# A nanobody interface with a Chloroflexota SH3 domain-containing protein

The target, an SH3 domain-containing protein from Chloroflexota: MHYRVVADHVRSHDNTICFERGESIRVEQPDARYPGWWWCTDRRGRSGRVHESYFEEEDYRFVAREDYDARELTVCAGEVVEALDVRGDWALCRNSARETGWVPLAKLAPVASC

The starting nanobody: QVQLQESGGGLVQPGGSLRLSCTASESSSNLSAMGWYRQISGKERELVARIFTSDGGTDYSDSVKGRFTITRDNTKNTVYLQMNSLKRGDTAVYYCNAELWTLAGDIDIWGQGTQVTVSS

Predicted structure:
Amino acid sequence: MHYRVVADHVRSHDNTICFERGESIRVEQPDARYPGWWWCTDRRGRSGRVHESYFEEEDYRFVAREDYDARELTVCAGEVVEALDVRGDWALCRNSARETGWVPLAKLAPVASC
Amino acid sequence: QVQLQESGGGLVQPGGSLRLSCTASESSSNLSAMGWYRQISGKERELVARIFTSDGGTDYSDSVKGRFTITRDNTKNTVYLQMNSLKRGDTAVYYCNAELWTLAGDIDIWGQGTQVTVSS
Repeated sequence: MHYRVVADHVRSHDNTICFERGESIRVEQPDARYPGWWWCTDRRGRSGRVHESYFEEEDYRFVAREDYDARELTVCAGEVVEALDVRGDWALCRNSARETGWVPLAKLAPVASC
Repeated sequence: QVQLQESGGGLVQPGGSLRLSCTASESSSNLSAMGWYRQISGKERELVARIFTSDGGTDYSDSVKGRFTITRDNTKNTVYLQMNSLKRGDTAVYYCNAELWTLAGDIDIWGQGTQVTVSS
């Protein structure tokens, strides 16, 4: 699905939690205010929020169901991006240079199809 | 970028009232809280009042409870701090704060600061 960026977004963090499908992750606790999001730590000690759809419990440990990187995408108002996934209030987007990252949904508007 | 526009400071006598306002430049789905911190000269910035966007819950520092009230107008992305029964000890620079929820952690956005002076 395509969105037009309606407000600039600048990546807020450089060293974000990141893992590949099948990796063990440490699931710390649920986010107190945002259901479905959990505080997690990857094998390199990086912490961040992970939506529960990205992991599952297996034999008393948690493993990644999919690749995940909490990296944000810097975008400018007026840009058109492709949403690859939407979780909560965030969209995983791809720009015209094929760079990917998360953008707050509030900064995106659907492109009119007509 | 979320930007904050503050107004409402000034000089007031002890016992007086002021109302601060702060407007976020955009409604953001990741805006988790807005509020006010203050920096009394020679001290670290401290929380005054905060309102959460998810449930409207509020936090107040003990020093302002019963005197200050924070409210939010969701339709305007604006928070207000009503400051009643002002004391000389309330003299400070008051900073609007917005907390943004991000996947890597929370971040704070700060206003430019508004001087409040309580003096006779």

## The site

The site combined the target's aromatic Y34, W37, W90 and W102 with polar residues including S12, H13, R33 and R49. In the starting model, the binder's CDR3 set W101 and L103 against the aromatics, CDR1 lay by target D89, W90 and P104, and CDR2 met target R33.

Numbering is sequential along each chain and follows no antibody scheme; all edits were to the binder. Every structure and binding change here was computed, not measured in the lab.

## Around target R33 and R49

The first trial, L31M+F52L+D55L, tended to leave predicted binding alone. Binder L52 rested on target R33 as the phenylalanine had, M31 still only grazed target Y34, and position 55 had no steady partner. New hydrogen bonds from binder S32 to target R33 and binder W101 to target D31 brought no net benefit, and the starting design stayed.

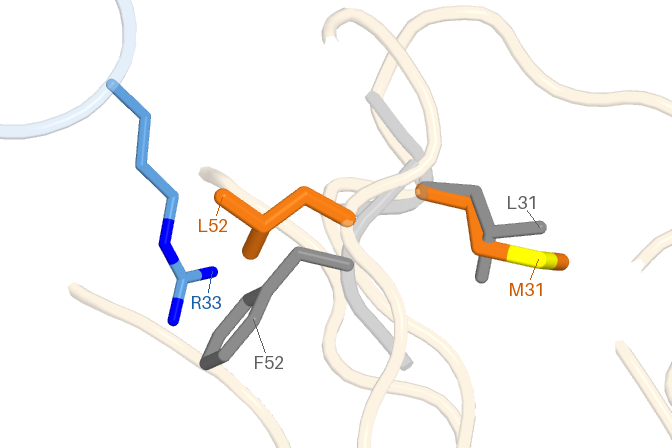
F52L and L31M near target R33, with old side chains in gray, new ones in orange and target residues in blue. Throughout, dashed lines are the polar contacts of just the one model drawn; the text counts only contacts that most of the models share.

Set against the starting design, the D106N variant was predicted to bind tighter, and it became the best design so far. The salt bridge to target R49 became a hydrogen bond. Binder W101 gained a hydrogen bond to target D31, while binder T102 gained one to target S12 and left target W90. The neutral amide may have let the loop settle better while still holding the arginine.

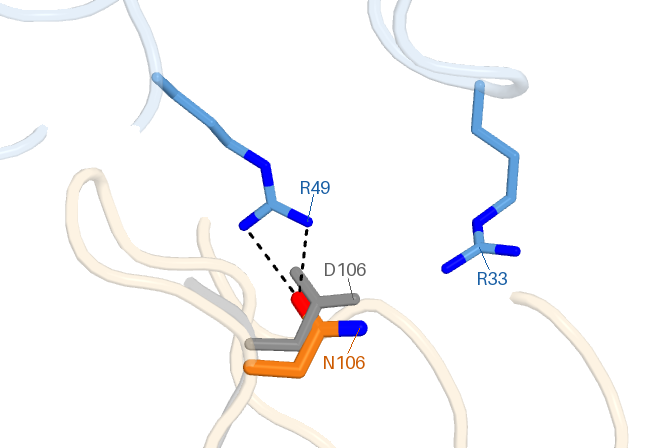
D106N with target R33 and R49.

## CDR3 and the target's aromatic cluster

In terms of predicted binding, E26M+W101K was a large step backward. Binder W101 had lain against target D31, Y34, W37, R49 and W90, whereas E26 only brushed target A7. The variant could not be placed reliably. Losing the broad indole seemed the likelier cause, especially as lysine would bring a positive charge near target R49.

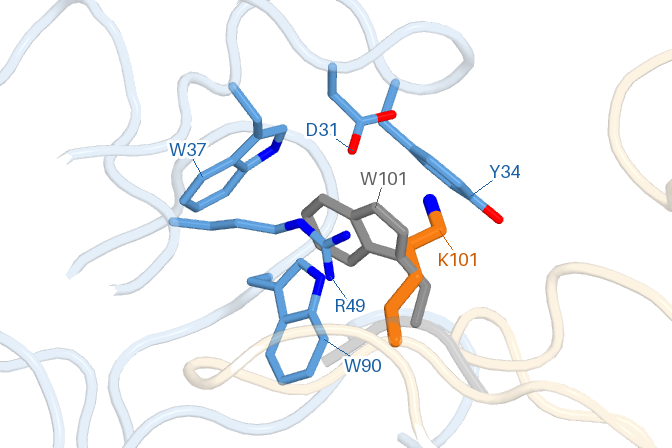
W101K laid onto the earlier pose, with target D31, Y34, W37, R49 and W90.

Next came E26D+L103I+G105R, which greatly worsened predicted binding. Binder L103 had nestled among target W37, A70, W90 and W102, its backbone hydrogen-bonded to target R49 and E72. No dependable binding mode emerged. Isoleucine branches closer to the backbone, and an arginine replacing glycine might crowd target H13 and W39 or repel R49; either edit could have contributed.

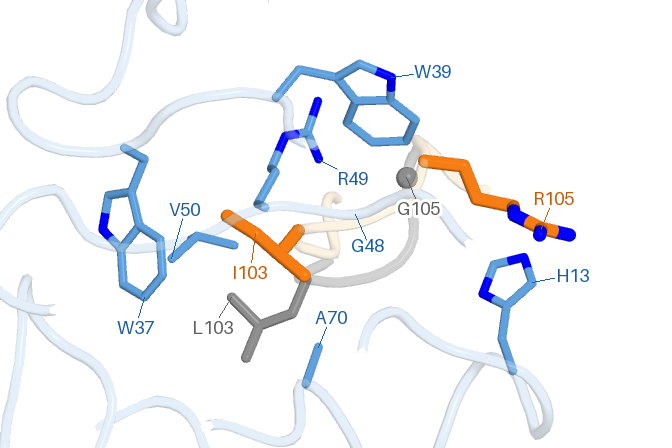
L103I and G105R laid onto the earlier pose, with target H13, W37, W39 and R49.

The W101F+L103K+N106Y variant was predicted to bind far more weakly than the best design so far. Its placement was uncertain, but each edit had a plausible cost. Phenylalanine lacks the indole's hydrogen-bond donor, lysine would put a charge among the target's tryptophans, and tyrosine might not reproduce the asparagine's bond to target R49.

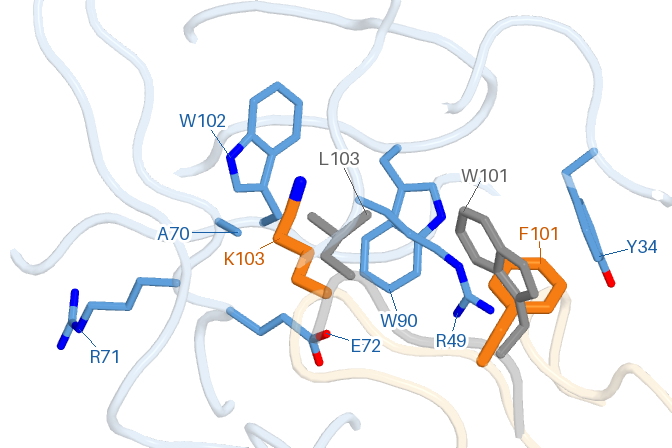
W101F and L103K laid onto the earlier pose, with target Y34, R49, W90 and W102.

For modelled binding, E26L+W101H was a major setback. The complex was too uncertain to read new contacts from. Histidine is aromatic and can donate a hydrogen bond, but it was probably too small and polar to span target Y34, W37 and W90 as tryptophan had. A contribution from E26L could not be excluded.

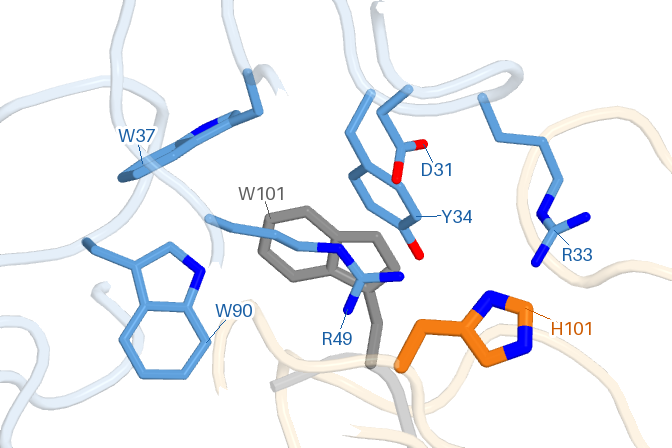
W101H laid onto the earlier pose, with target D31, Y34, W37 and W90.

The next trial, S32P+L103F+A104R, sharply worsened predicted binding. It replaced the side chains touching target Y34, the tryptophan-lined pocket and H13, respectively, and left no credible pose. Proline may have distorted CDR1, phenylalanine overfilled the pocket, or arginine crowded the CDR3 turn. D106N remained the only edit carried forward.

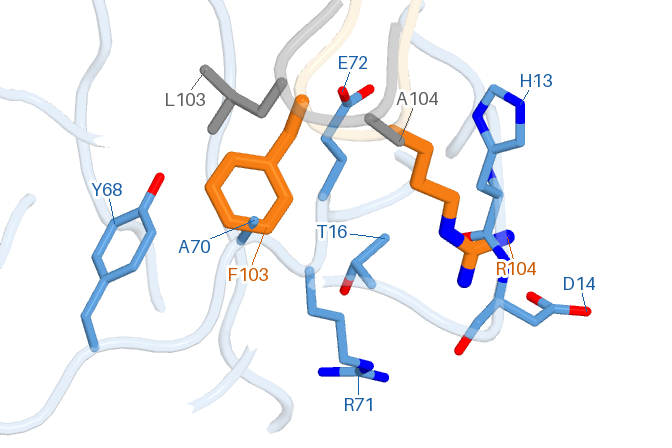
L103F and A104R laid onto the earlier pose, with target H13, Y68, A70 and E72.

## CDR1 and CDR2 beside target R33 and Y34

Compared with the best design so far, N30F+S32D+S54I was predicted to bind tighter, and all three edits were kept. Where binder N30 had only skimmed the surface, F30 lay against target Y34, D89, W90 and P104. Binder D32 traded contact with target Y34 for a salt bridge to target R33, and binder I54 leaned on both residues, which serine had scarcely engaged. Added nonpolar contact and charge pairing may each have helped.

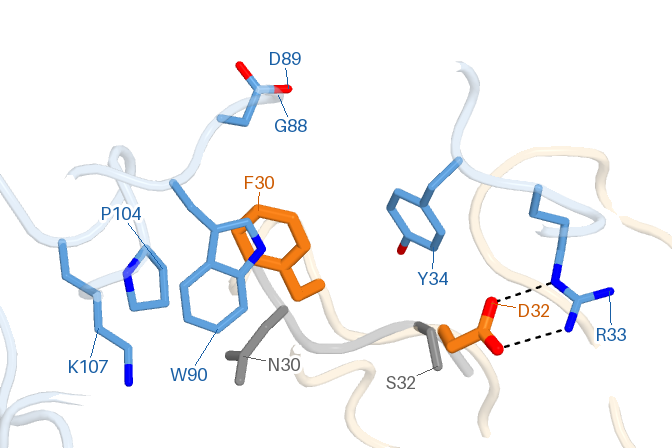
N30F and S32D with target R33, Y34, D89, W90 and P104.

## The CDR3 tip and its flanking loops

In terms of predicted binding, T102G was neither a gain nor a loss, and it was not adopted. Glycine gave up the hydrogen bond to target S12 but preserved the backbone bond to target R49. Binder L103 picked up contacts with target A70 and E72, so the threonine side chain was either dispensable or compensated for.

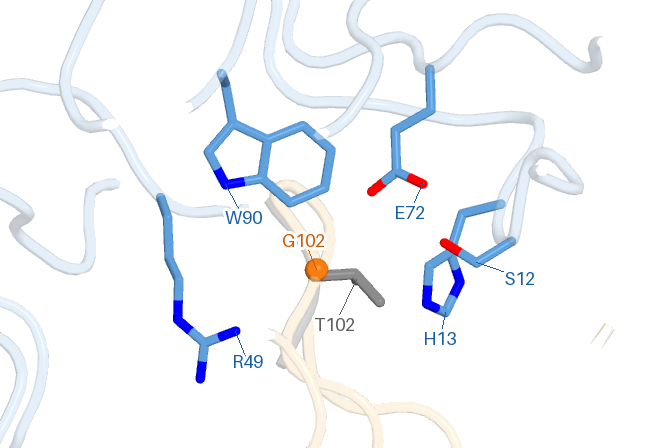
T102G with target S12, H13, R49, E72 and W90.

Then came I54F+L103I, which tended to worsen predicted binding. Binder F54 held on to target R33 but lost target Y34. Binder I103 kept leucine's tryptophan neighbours and the backbone bond to target R49, and also touched target A70. The lost tyrosine contact or isoleucine's different shape could have been responsible.

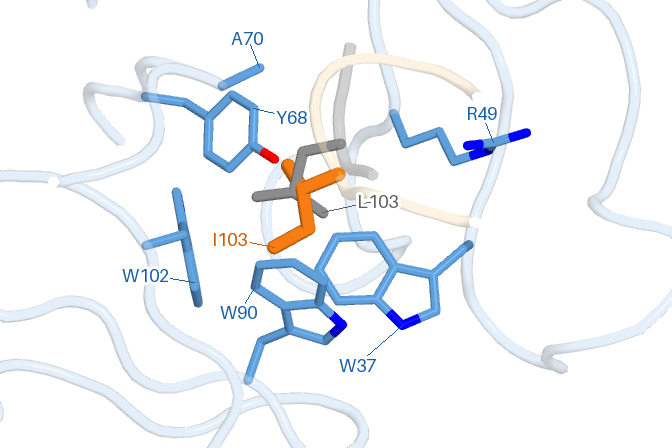
L103I with target W37, R49, A70, W90 and W102.

The F30H+F52D variant and the best design so far were predicted to bind about equally, so neither edit was kept. Binder H30 lost target P104 but hydrogen-bonded to target W90, and binder D52 replaced packing on target R33 with a salt bridge. Binder I54 also slipped off target Y34. Polar gains appeared to balance the lost packing.

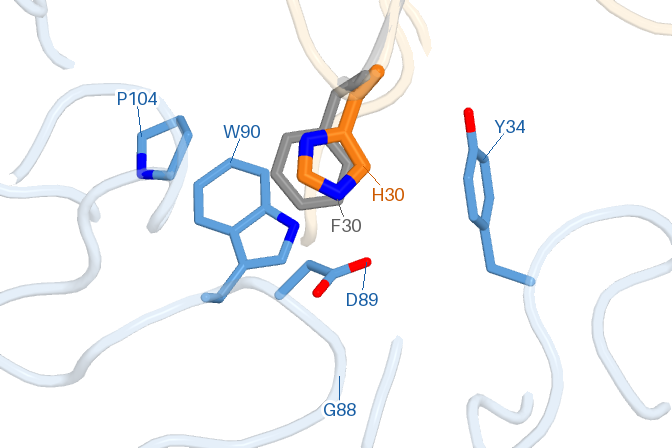
F30H with target Y34, D89, W90 and P104.

For computed binding, F30N+I54Y was a step backward. The restored asparagine barely reached target W90 and P104, where phenylalanine had been well seated. The tyrosine only grazed target R33 and no longer met target Y34. Since binder D32 was still present, this suggested that packing at position 30, 54 or both mattered in its own right.

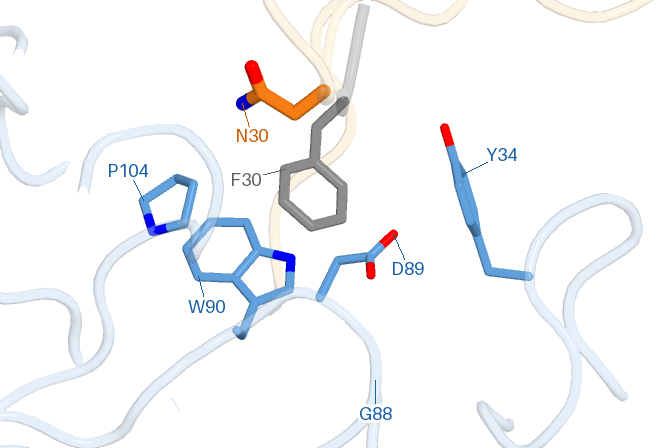
F30N with target Y34, D89, W90 and P104.

The following trial, F52Y+L103I+G105Y, tended to weaken predicted binding. Binder Y52 stayed on target R33, and Y105 added hydrogen bonding to target H13 and packing on target H13 and W39. However, binder I103 lacked the backbone bond to target R49, binder W101 lost target D31, and binder F30 lost target Y34. The new contacts may have come at the cost of shifting the loop's anchors.

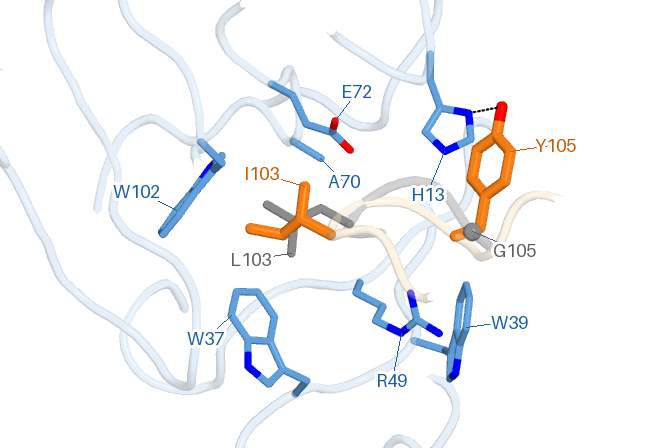
L103I and G105Y with target H13, W37, W39, R49 and W102.

Against the best design so far, F30Y+F52M+L103Y was predicted to bind much more weakly. No trustworthy arrangement of the complex was found. Binder positions 30 and 52 had tolerated other substitutions, so suspicion fell mainly on the bulky, hydroxyl-bearing tyrosine in leucine's place among target W37, W90 and W102.

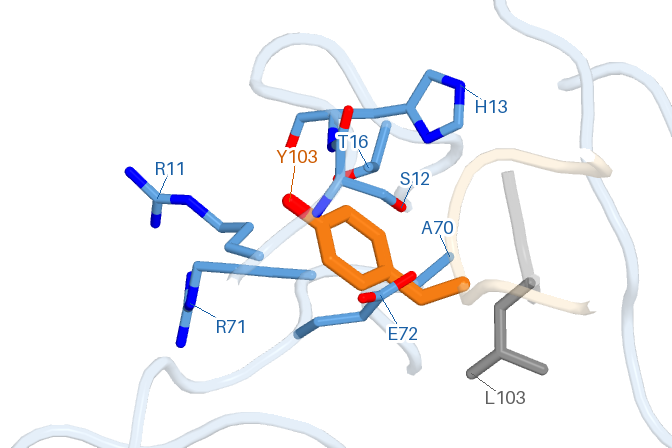
L103Y laid onto the earlier pose, with target S12, H13, A70 and E72.

## CDR3 along target S12, H13 and the adjoining pocket

In terms of predicted binding, F52Y+A104G was an improvement, and both edits were carried forward. Binder Y52 lay on target R33 as before, while G104 gave up alanine's packing on target H13. In CDR1, S28 gained contact with target A106 and K107, and S29 hydrogen-bonded to that lysine. Glycine's flexibility might have allowed the adjustment, but contacts at the edited positions did not explain the gain.

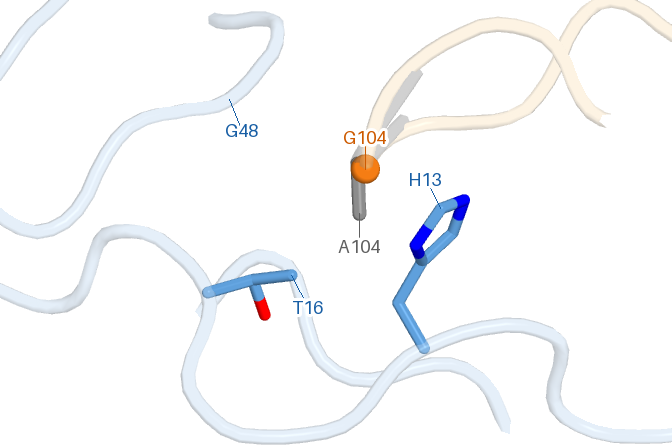
A104G with target H13, T16 and G48.

Next was I107T, which tended to leave predicted binding unchanged and was set aside. Threonine kept isoleucine's contact with target S12 but not H13. Elsewhere, binder D55 reached target R33, and binder T102 exchanged packing on target S12 for a hydrogen bond to target E72. A large hydrophobic side chain seemed unnecessary at binder position 107.

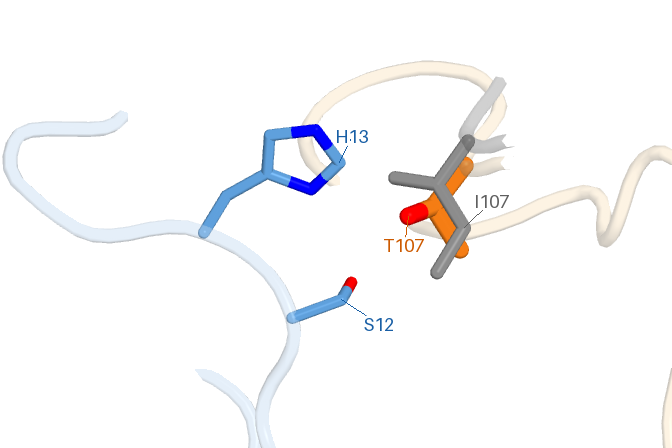
I107T with target S12 and H13.

With L103I alone, the variant was predicted to bind more weakly than the best design so far. Isoleucine touched the same target residues, W37, A70, W90 and W102, and kept the backbone bond to target R49. The backbone bond to target E72 disappeared, as did the contacts of binder S28 and S29 with target A106 and K107. This trial isolated a cost for the isomer, perhaps because branching next to the backbone changed how the loop sat.

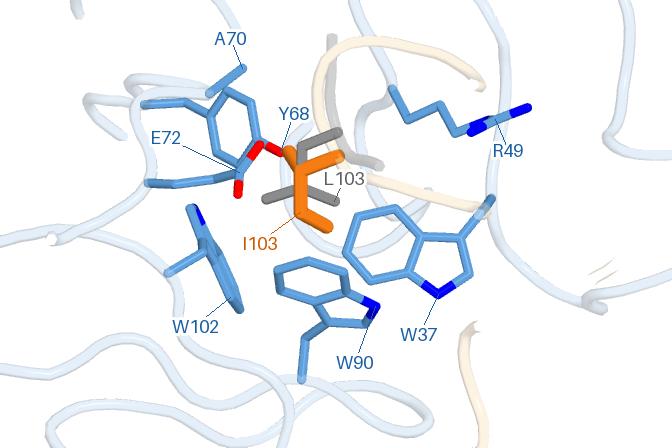
L103I with target W37, R49, A70, E72, W90 and W102.

For modelled binding, L103G+G105T was a large loss. The variant had no reliable pose. Glycine removed the side chain that had filled the target's tryptophan pocket, while threonine added bulk where binder G105 had made a backbone hydrogen bond to target H13. An empty pocket, a strained turn or both could account for the result.

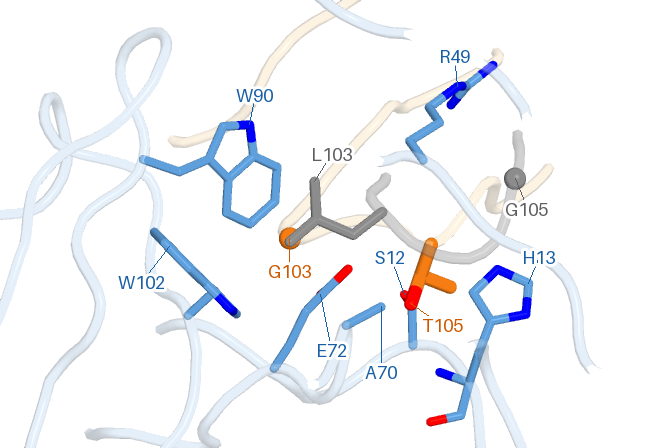
L103G and G105T laid onto the earlier pose, with target H13, R49, W90 and W102.

Then came L31I+T102M, which tended to improve predicted binding and was kept. Binder I31, like the leucine, hardly met target Y34. Binder M102 exchanged threonine's hydrogen bonds to target S12 and H13 for packing against target H9, S12 and W90, retaining the backbone bond to target R49. CDR1 also rearranged: S28 lost its contacts, S29 switched from target K107 to Y34 and D89, and F30 reached target A106. Methionine's longer reach offered the more direct explanation, though I31 may have helped reposition CDR1.

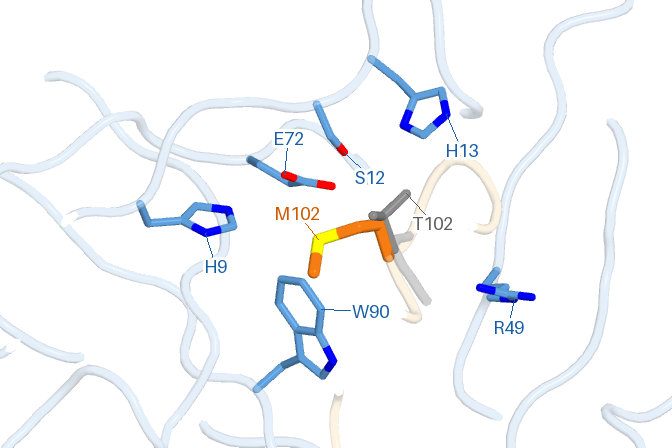
T102M with target H9, S12, H13, R49 and W90.

## The whole interface

The best design overall carried N30F+L31I+S32D+F52Y+S54I+T102M+A104G+D106N. It was predicted to bind far better than the start, with a confidently modelled interface.

Its sequence: QVQLQESGGGLVQPGGSLRLSCTASESSSFIDAMGWYRQISGKERELVARIYTIDGGTDYSDSVKGRFTITRDNTKNTVYLQMNSLKRGDTAVYYCNAELWMLGGNIDIWGQGTQVTVSS

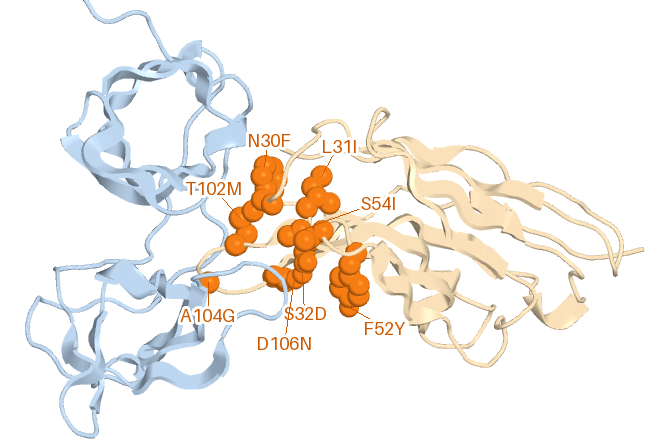
The final complex, with the target in pale blue, the binder in pale orange and side chains that differ from the start as orange spheres.

The predictions favored a binder anchored by W101 and L103: a broad indole across the target's aromatics, hydrogen-bonded to target D31, and a leucine among target W37, A70, W90 and W102, its backbone paired with target R49. Every variant that replaced either anchor fared worse, although only L103I was tested alone.

Around those anchors, the favored CDR3 had methionine at 102 reaching target H9 and W90, glycines at 104 and 105, and asparagine in preference to aspartate at 106. On the flanking loops, the predictions favored a ring at binder position 30, aspartate at 32 to pair with target R33, and isoleucine at 54 against target R33 and Y34. Of the adopted edits, only D106N earned individual credit. Binder positions 52 and 107 appeared more permissive.

The predictions argued against smaller or charged residues at binder position 101, and against isoleucine, aromatics, lysine or glycine at 103. On the weaker evidence of combined edits, they also discouraged aromatics at 54 and added bulk at 104 or 105. Extra contacts were no guarantee of better predicted binding, and every gain came with both anchors left in place.